# Mutations in a minibinder against a bL12 domain protein

The target is the large ribosomal subunit protein bL12 C-terminal domain-containing protein from Streptomyces.

Target sequence: MLQAICGLTEGSDTVSESFLLVCDDLPHTVVLTDAGPRAIEIVKLLHRRTGQSLWRCKSLISHLPATILENVPEEVATAMVAELHEAGADAHAEANQ

Starting binder sequence: SNHMKKQAKNVKKLAKKKLGKFGSKPAEDYILFTTDAADAVVAGESKKNAKNFLKEIHKELEKKASKEVNKTFKEVFKAFVKFLKNN

Here is the predicted structure of the unmutated complex.
């Protein structure tokens, strides 16, 4: 992660001061709590997004609640939760403290 | 081994041949999960666990599949079990 340290000027949106805003992006964790009525679709979705084998994804949804993603940007976590909800599952994202 | 990899390829090919003609989502999913299970065995995963994995998927997909597709699931599952026995 490159730094953008102190240095605000009128013509610069990427000043050094905004460096902390980039570095303040806390990593997120996505937790799946219920696979819902379309478990096979959830297994396939997890396989596509995490790269884990279908075998491991099936095992994962058999032991819920389970961590699906760790240490990802908020945007990635939010998108994953949205996809899981669209497929009928229950999930949430947690900012890592 | 080369023998295990060859037998796994044969099972995957059989699944695609037998189920690919239906064009239905359950048939396509069964091919996908059979392929993954065979690859897991080649990678050293437990044969018992791979069998149980595909058996569970079979139970879920048969609820959504036609009678002809389900008959074909049984054929593919038998071939998968034979693959496990031979390796």
């Amino acid at each position: 992660m490159l730094q953008a340290i102190c240095g605000l000027t009128e013509g610069s949106d990427t000043v050094s001061e905004s460096f902390l805003l980039v570095c303040d992006d806390l990593p997120h964790t996505v937790v799946l709590t219920d696979a819902g009525p379309r478990a096979i679709e959830i297994v396939k979705l997890l396989h596509r997004r995490t790269g884990q084998s279908l075998w491991r994804c099936k095992s994962l949804i058999s032991h819920l609640p389970a961590t699906i993603l760790e240490n990802v940007p908020e945007e990635v976590a939010t998108a994953m939760v949205a996809e899981l909800h669209e497929a009928g599952a229950d999930a949430h994202a947690e900012a890592n403290q | 081994s080369n023998h295990m990899k060859k037998q796994a390829k044969n099972v995957k090919k059989l699944a695609k041949k037998k189920l690919g003609k239906f064009g239905s989502k359950p048939a396509e999913d069964y091919i996908l999960f059979t392929t993954d299970a065979a690859d897991a065995v080649v990678a050293g995963e437990s044969k018992k666990n791979a069998k149980n994995f595909l058996k569970e998927i079979h139970k879920e997909l048969e609820k959504k599949a036609s009678k002809e597709v389900n008959k074909t699931f049984k054929e593919v599952f038998k071939a998968f079990v034979k693959f496990l026995k031979n390796n």

All structures and effects on binding described here are computed, and none has been tested experimentally.

## F53I

The starting binder is the first baseline. Its Phe53, in helix 3, lies against target Leu54, Trp55 and Lys58. F53I is predicted to weaken binding. Isoleucine loses Leu54, although binder Asp36 gains a contact with target Ser53. The larger aromatic ring probably spans this patch better, and Phe53 stays.

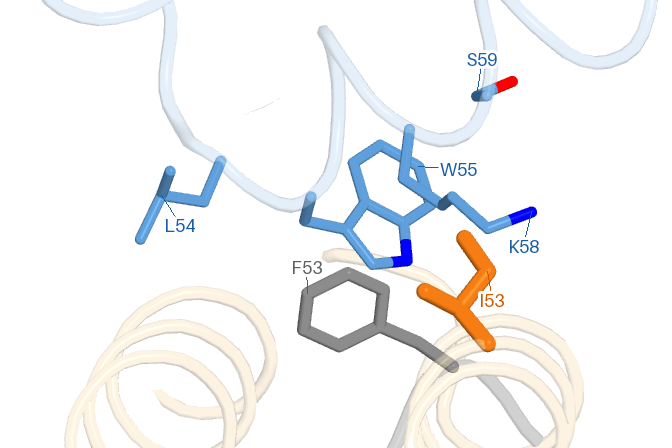
F53I beside target Leu54, Trp55, Lys58 and Ser59, with the old side chain gray, the new one orange and target residues blue. These views use one predicted model apiece and draw its polar contacts as dashes; the text follows the consensus of the predictions, so the two can differ.

## D29H

Binder Asp29, in helix 2, forms a salt bridge with target Lys44 and sits near the like-charged target Glu41. With D29H, predicted affinity declines sharply from the baseline. The mutant cannot be placed reliably on the target, so loss of the charge pairing is only a plausible cause. Asp29 is retained.

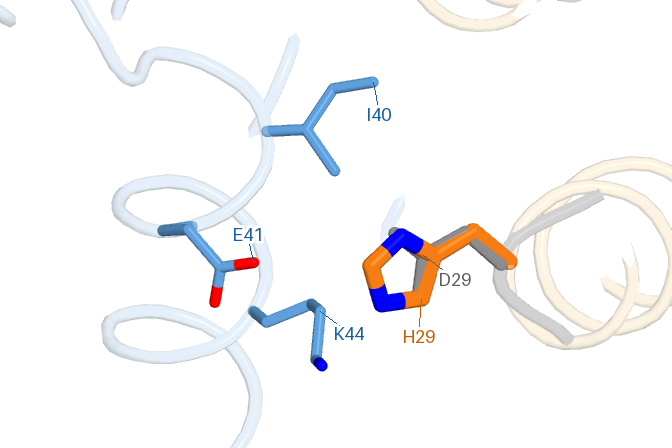
D29H with target Ile40, Glu41 and Lys44.

## A40Q

Binder Ala40, in helix 2, only grazes target Trp55. The A40Q mutant is predicted to bind far more avidly than the baseline. Glutamine rests against target Ser53 and Trp55, and binder Asp36 also gains contact with Ser53. Its polarity, its reach or both may suit this spot. A40Q enters the baseline.

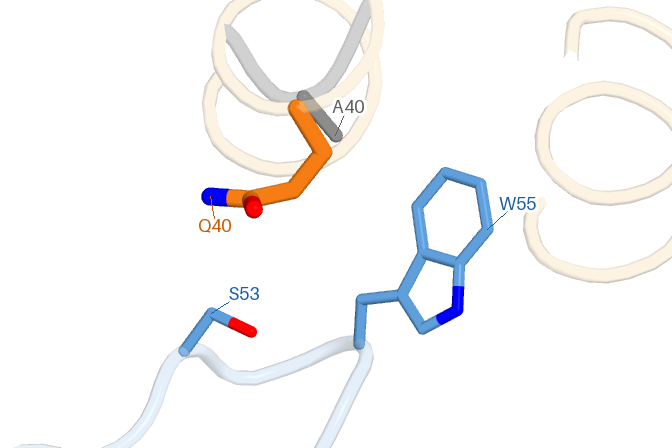
A40Q with target Ser53 and Trp55.

## L32Y

Binder Leu32, in helix 2, contacts target Lys44 and Leu54. If L32Y is applied, binding is expected to fall steeply. Tyrosine keeps both contacts and adds a hydrogen bond to target His47, so the contacts do not explain the decline. The rigid ring may be too bulky here, and Leu32 stays.

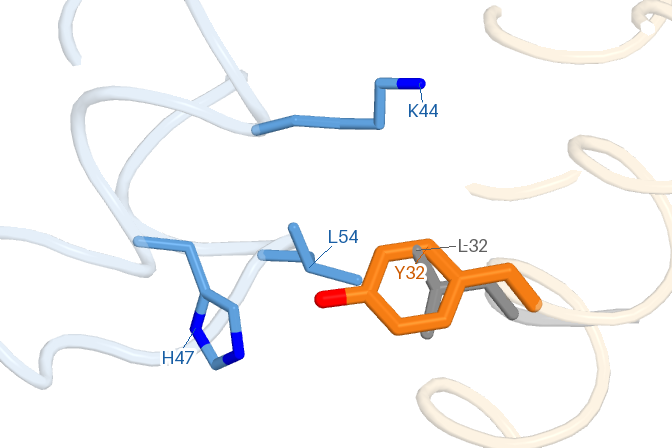
L32Y with target Lys44, His47 and Leu54.

## A50Y

Binder Ala50, in helix 3, sits against target Trp55. With A50Y, the modeled grip loosens. Tyrosine still meets Trp55, but binder Glu45 no longer does, and binder Asp36 loses its contact with target Ser53 and its hydrogen bond to the Trp55 backbone. The ring probably crowds its neighbors, and the mutation is dropped.

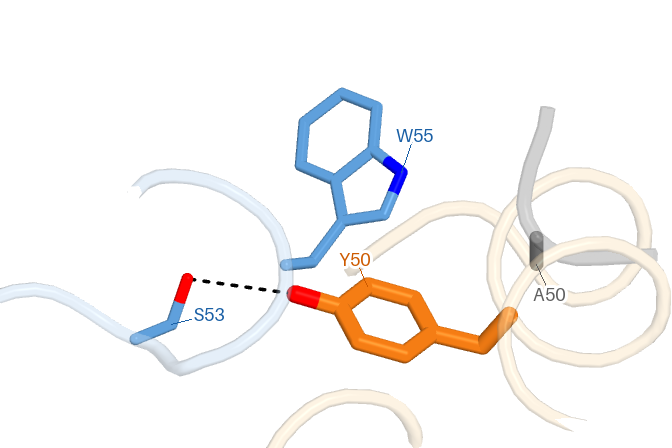
A50Y with target Ser53 and Trp55.

## A50M

Methionine now replaces the same alanine beside target Trp55. Per the model, A50M probably boosts affinity. Methionine lies against Trp55, and binder Glu45 gains a hydrogen bond to that residue. A flexible nonpolar chain may fill space that tyrosine cannot occupy without disturbance. The baseline becomes A40Q+A50M.

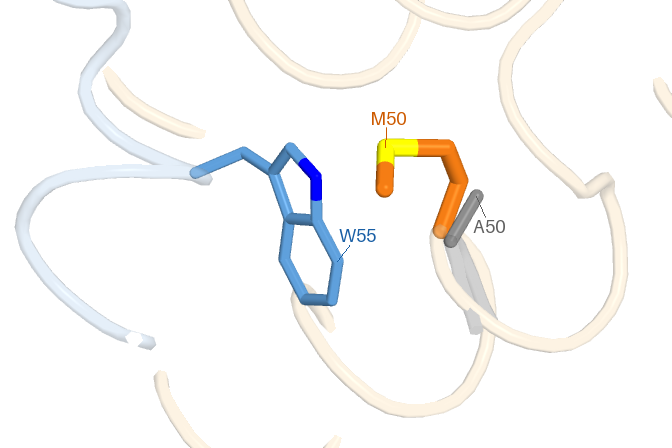
A50M with target Trp55.

## L32M

L32M replaces the binder leucine that touches target Lys44 and Leu54. It is predicted to leave binding essentially as is. Methionine keeps both contacts, while binder Gln40 loses target Ser53. A nonpolar chain of similar size seems an adequate substitute, but the baseline keeps leucine.

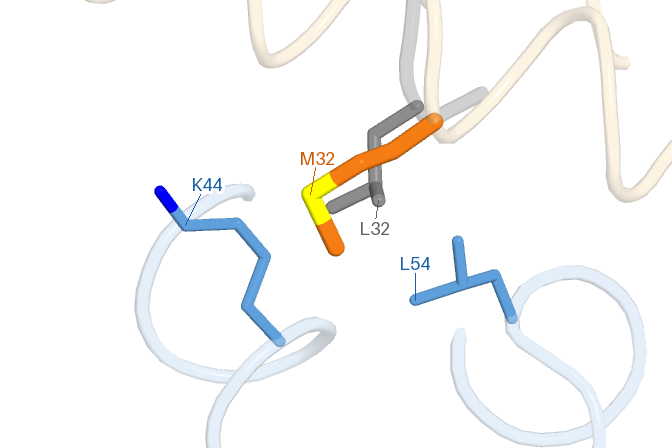
L32M with target Lys44 and Leu54.

## N49M

Binder Asn49, in helix 3, leans on target Trp55. Predicted affinity for N49M shows no real departure from the baseline. Methionine also meets Trp55, while binder Leu32 loses target Lys44 and Leu54, and binder Gln40 loses target Ser53. These losses appear either minor or compensated. Asn49 stays.

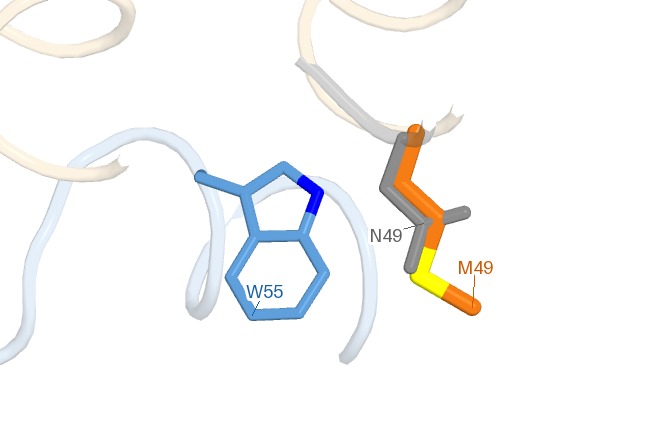
N49M with target Trp55.

## L32I

L32I places a β-branched isomer where binder Leu32 meets target Lys44 and Leu54. The mutant is expected to bind about as well as the baseline. Isoleucine only brushes Leu54, which suggests that close packing at this position contributes little. The baseline is unchanged.

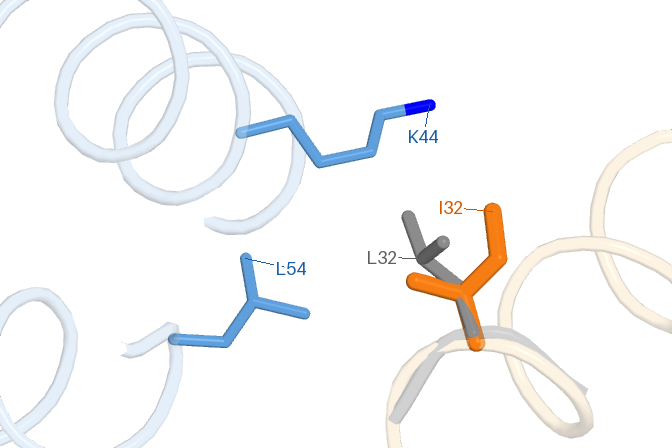
L32I with target Lys44 and Leu54.

## L19F

Binder Leu19, in helix 1, has no persistent contact with the target. If L19F is applied, computed binding stays about flat. Phenylalanine makes no lasting contact either, presumably because the position lies outside the interface. The mutation is not carried forward.

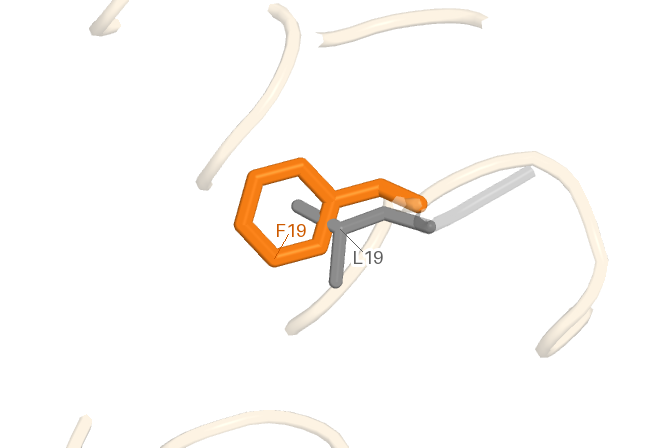
L19F, with no target residue near enough to draw.

## D36L

Binder Asp36, in helix 2, touches target Ser53 and Leu54 and hydrogen-bonds to the backbone of Leu54 and Trp55. With D36L, the predicted grip loosens greatly. Leucine retains only the Leu54 contact. Binder Asp29 also loses its packing against target Lys44, while target Trp55 loses its contact with binder Gln40 and its hydrogen bond to binder Glu45. A leucine side chain cannot accept hydrogen bonds, so the mutation probably removes an anchor that positions the surrounding residues. Asp36 stays.

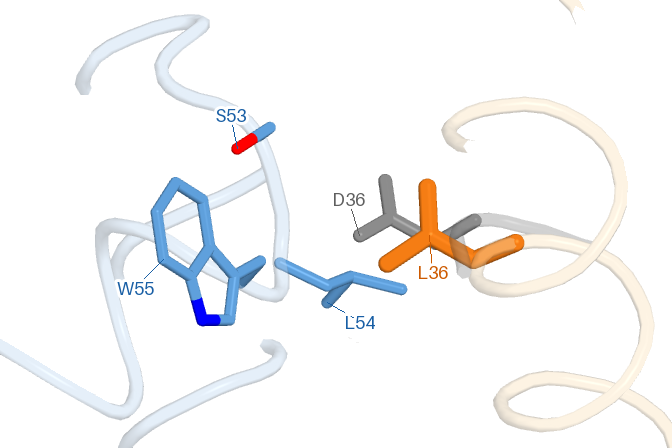
D36L with target Ser53, Leu54 and Trp55.

## E45A

Binder Glu45, in a loop, rests against target Trp55 and hydrogen-bonds to it. Per the model, E45A probably does little to affinity. Alanine makes no sustained target contact, so the glutamate's interactions seem dispensable, perhaps because water competes for the hydrogen bond. The baseline keeps Glu45.

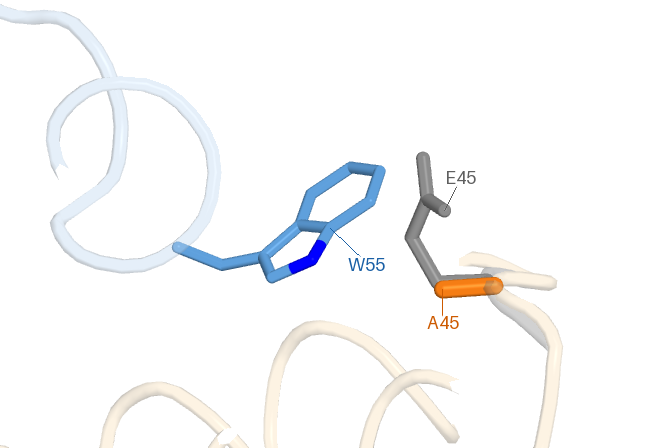
E45A with target Trp55.

## Q40S

Binder Gln40 contacts target Ser53 and Trp55. Shortening it with Q40S leaves predicted binding much as it is. Serine only skims both residues, so packing alone is unlikely to explain glutamine's advantage over alanine. The polarity that serine and glutamine share may matter more, although the contacts do not establish this. Gln40 remains.

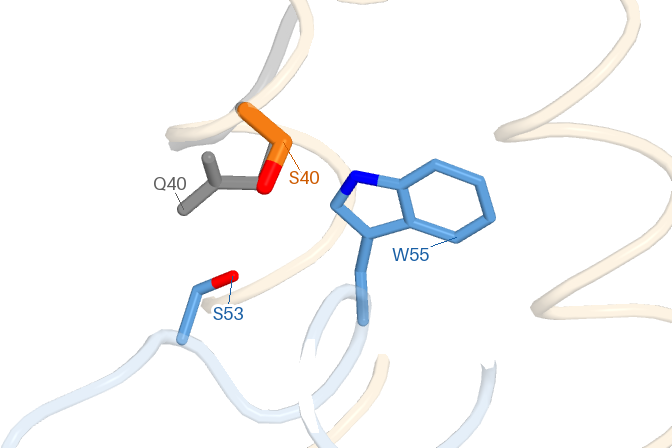
Q40S with target Ser53 and Trp55.

## N49V

N49V puts valine where binder Asn49 meets target Trp55. Computed affinity stays close to the baseline. Valine keeps that contact, while the hydrogen bond between binder Glu45 and Trp55 disappears, again suggesting that this bond counts for little. The mutation is set aside.

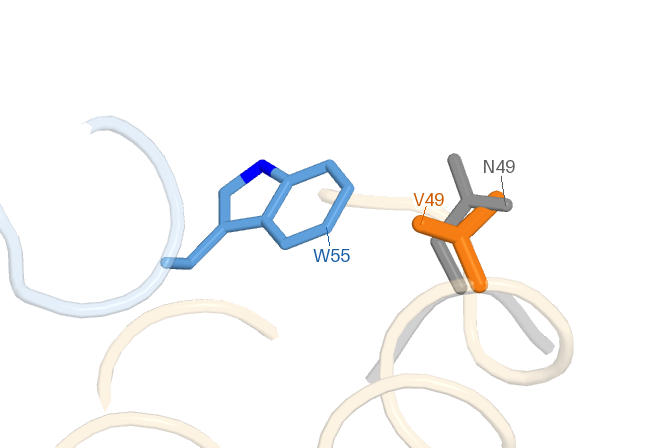
N49V with target Trp55.

## E45I

E45I replaces the binder's loop glutamate, a hydrogen-bonding partner of target Trp55, with isoleucine. The mutant is predicted to bind far less avidly than the baseline, and no dependable bound arrangement emerges. Since alanine is tolerated, the cause probably lies with isoleucine itself, whose branched bulk may distort the loop. Glu45 stays.

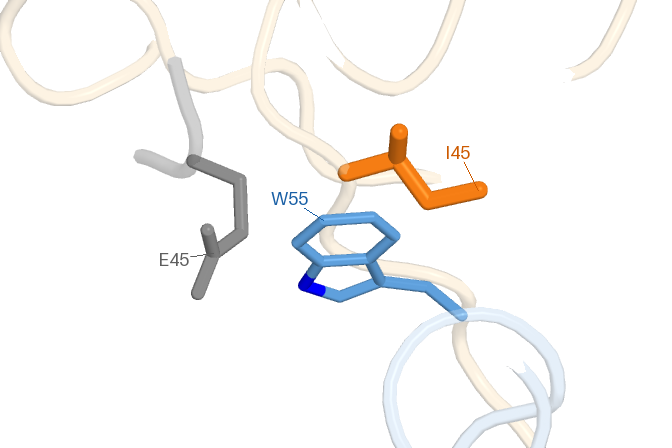
E45I, overlaid on the baseline's pose, with target Trp55.

## N49S

N49S shortens binder Asn49 where it touches target Trp55. If it is applied, binding is expected to stay roughly level. Serine still reaches Trp55, although binder Glu45 loses its hydrogen bond to that residue. Position 49 appears to accept varied sizes and polarities, and the baseline stands.

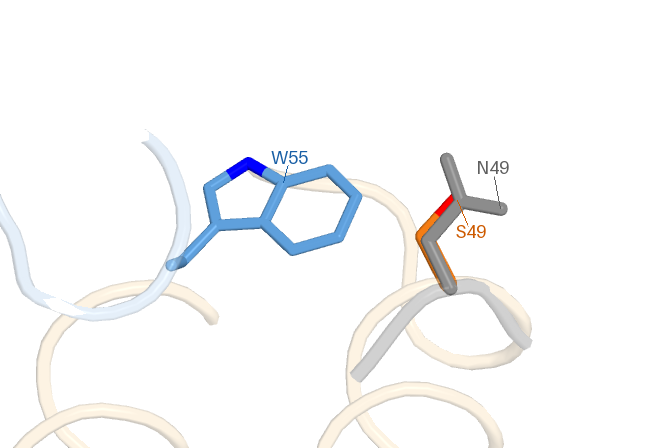
N49S with target Trp55.

## A40Q+A50M and what the target wants

The best design overall is A40Q+A50M. It is predicted to bind far better than the starting binder, and its interface is modeled with confidence.

Final binder sequence: SNHMKKQAKNVKKLAKKKLGKFGSKPAEDYILFTTDAADQVVAGESKKNMKNFLKEIHKELEKKASKEVNKTFKEVFKAFVKFLKNN

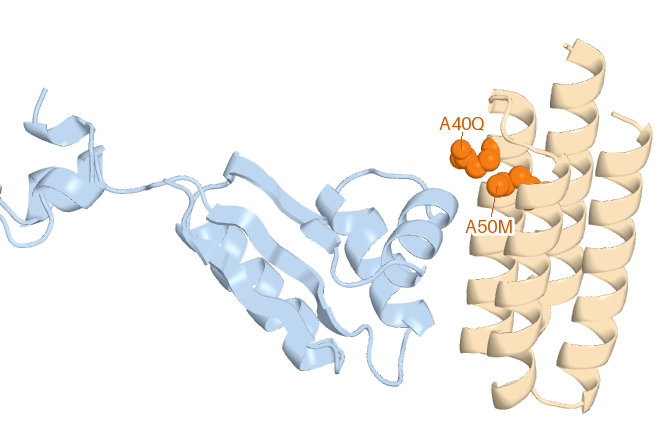
The final complex, with the target pale blue, the binder pale orange and the A40Q+A50M side chains as orange spheres.

The predictions favor a binder whose helices 2 and 3 gather around target Leu54 and Trp55. On the binder, they favor Asp36 for hydrogen bonds to the target backbone, aromatic Phe53 across the nonpolar patch, and flexible Met50 against the tryptophan. They also prefer polar glutamine or serine to alanine at position 40, and an acidic Asp29 opposite target Lys44.

Binder Phe33, Ile57 and Glu60 cover target Ile40, while binder Lys25 and Glu56 form salt bridges with target Glu41 and Lys58, respectively. No mutant tests these five binder positions.

The model tolerates leucine, methionine or isoleucine at binder position 32, alanine at 45 and several side chains at 49. It disfavors tyrosine at 32 or 50, isoleucine at 45 or 53, histidine at 29 and leucine at 36. Overall, the predictions favor preserving the backbone hydrogen bonds and surrounding them with side chains that fit without crowding.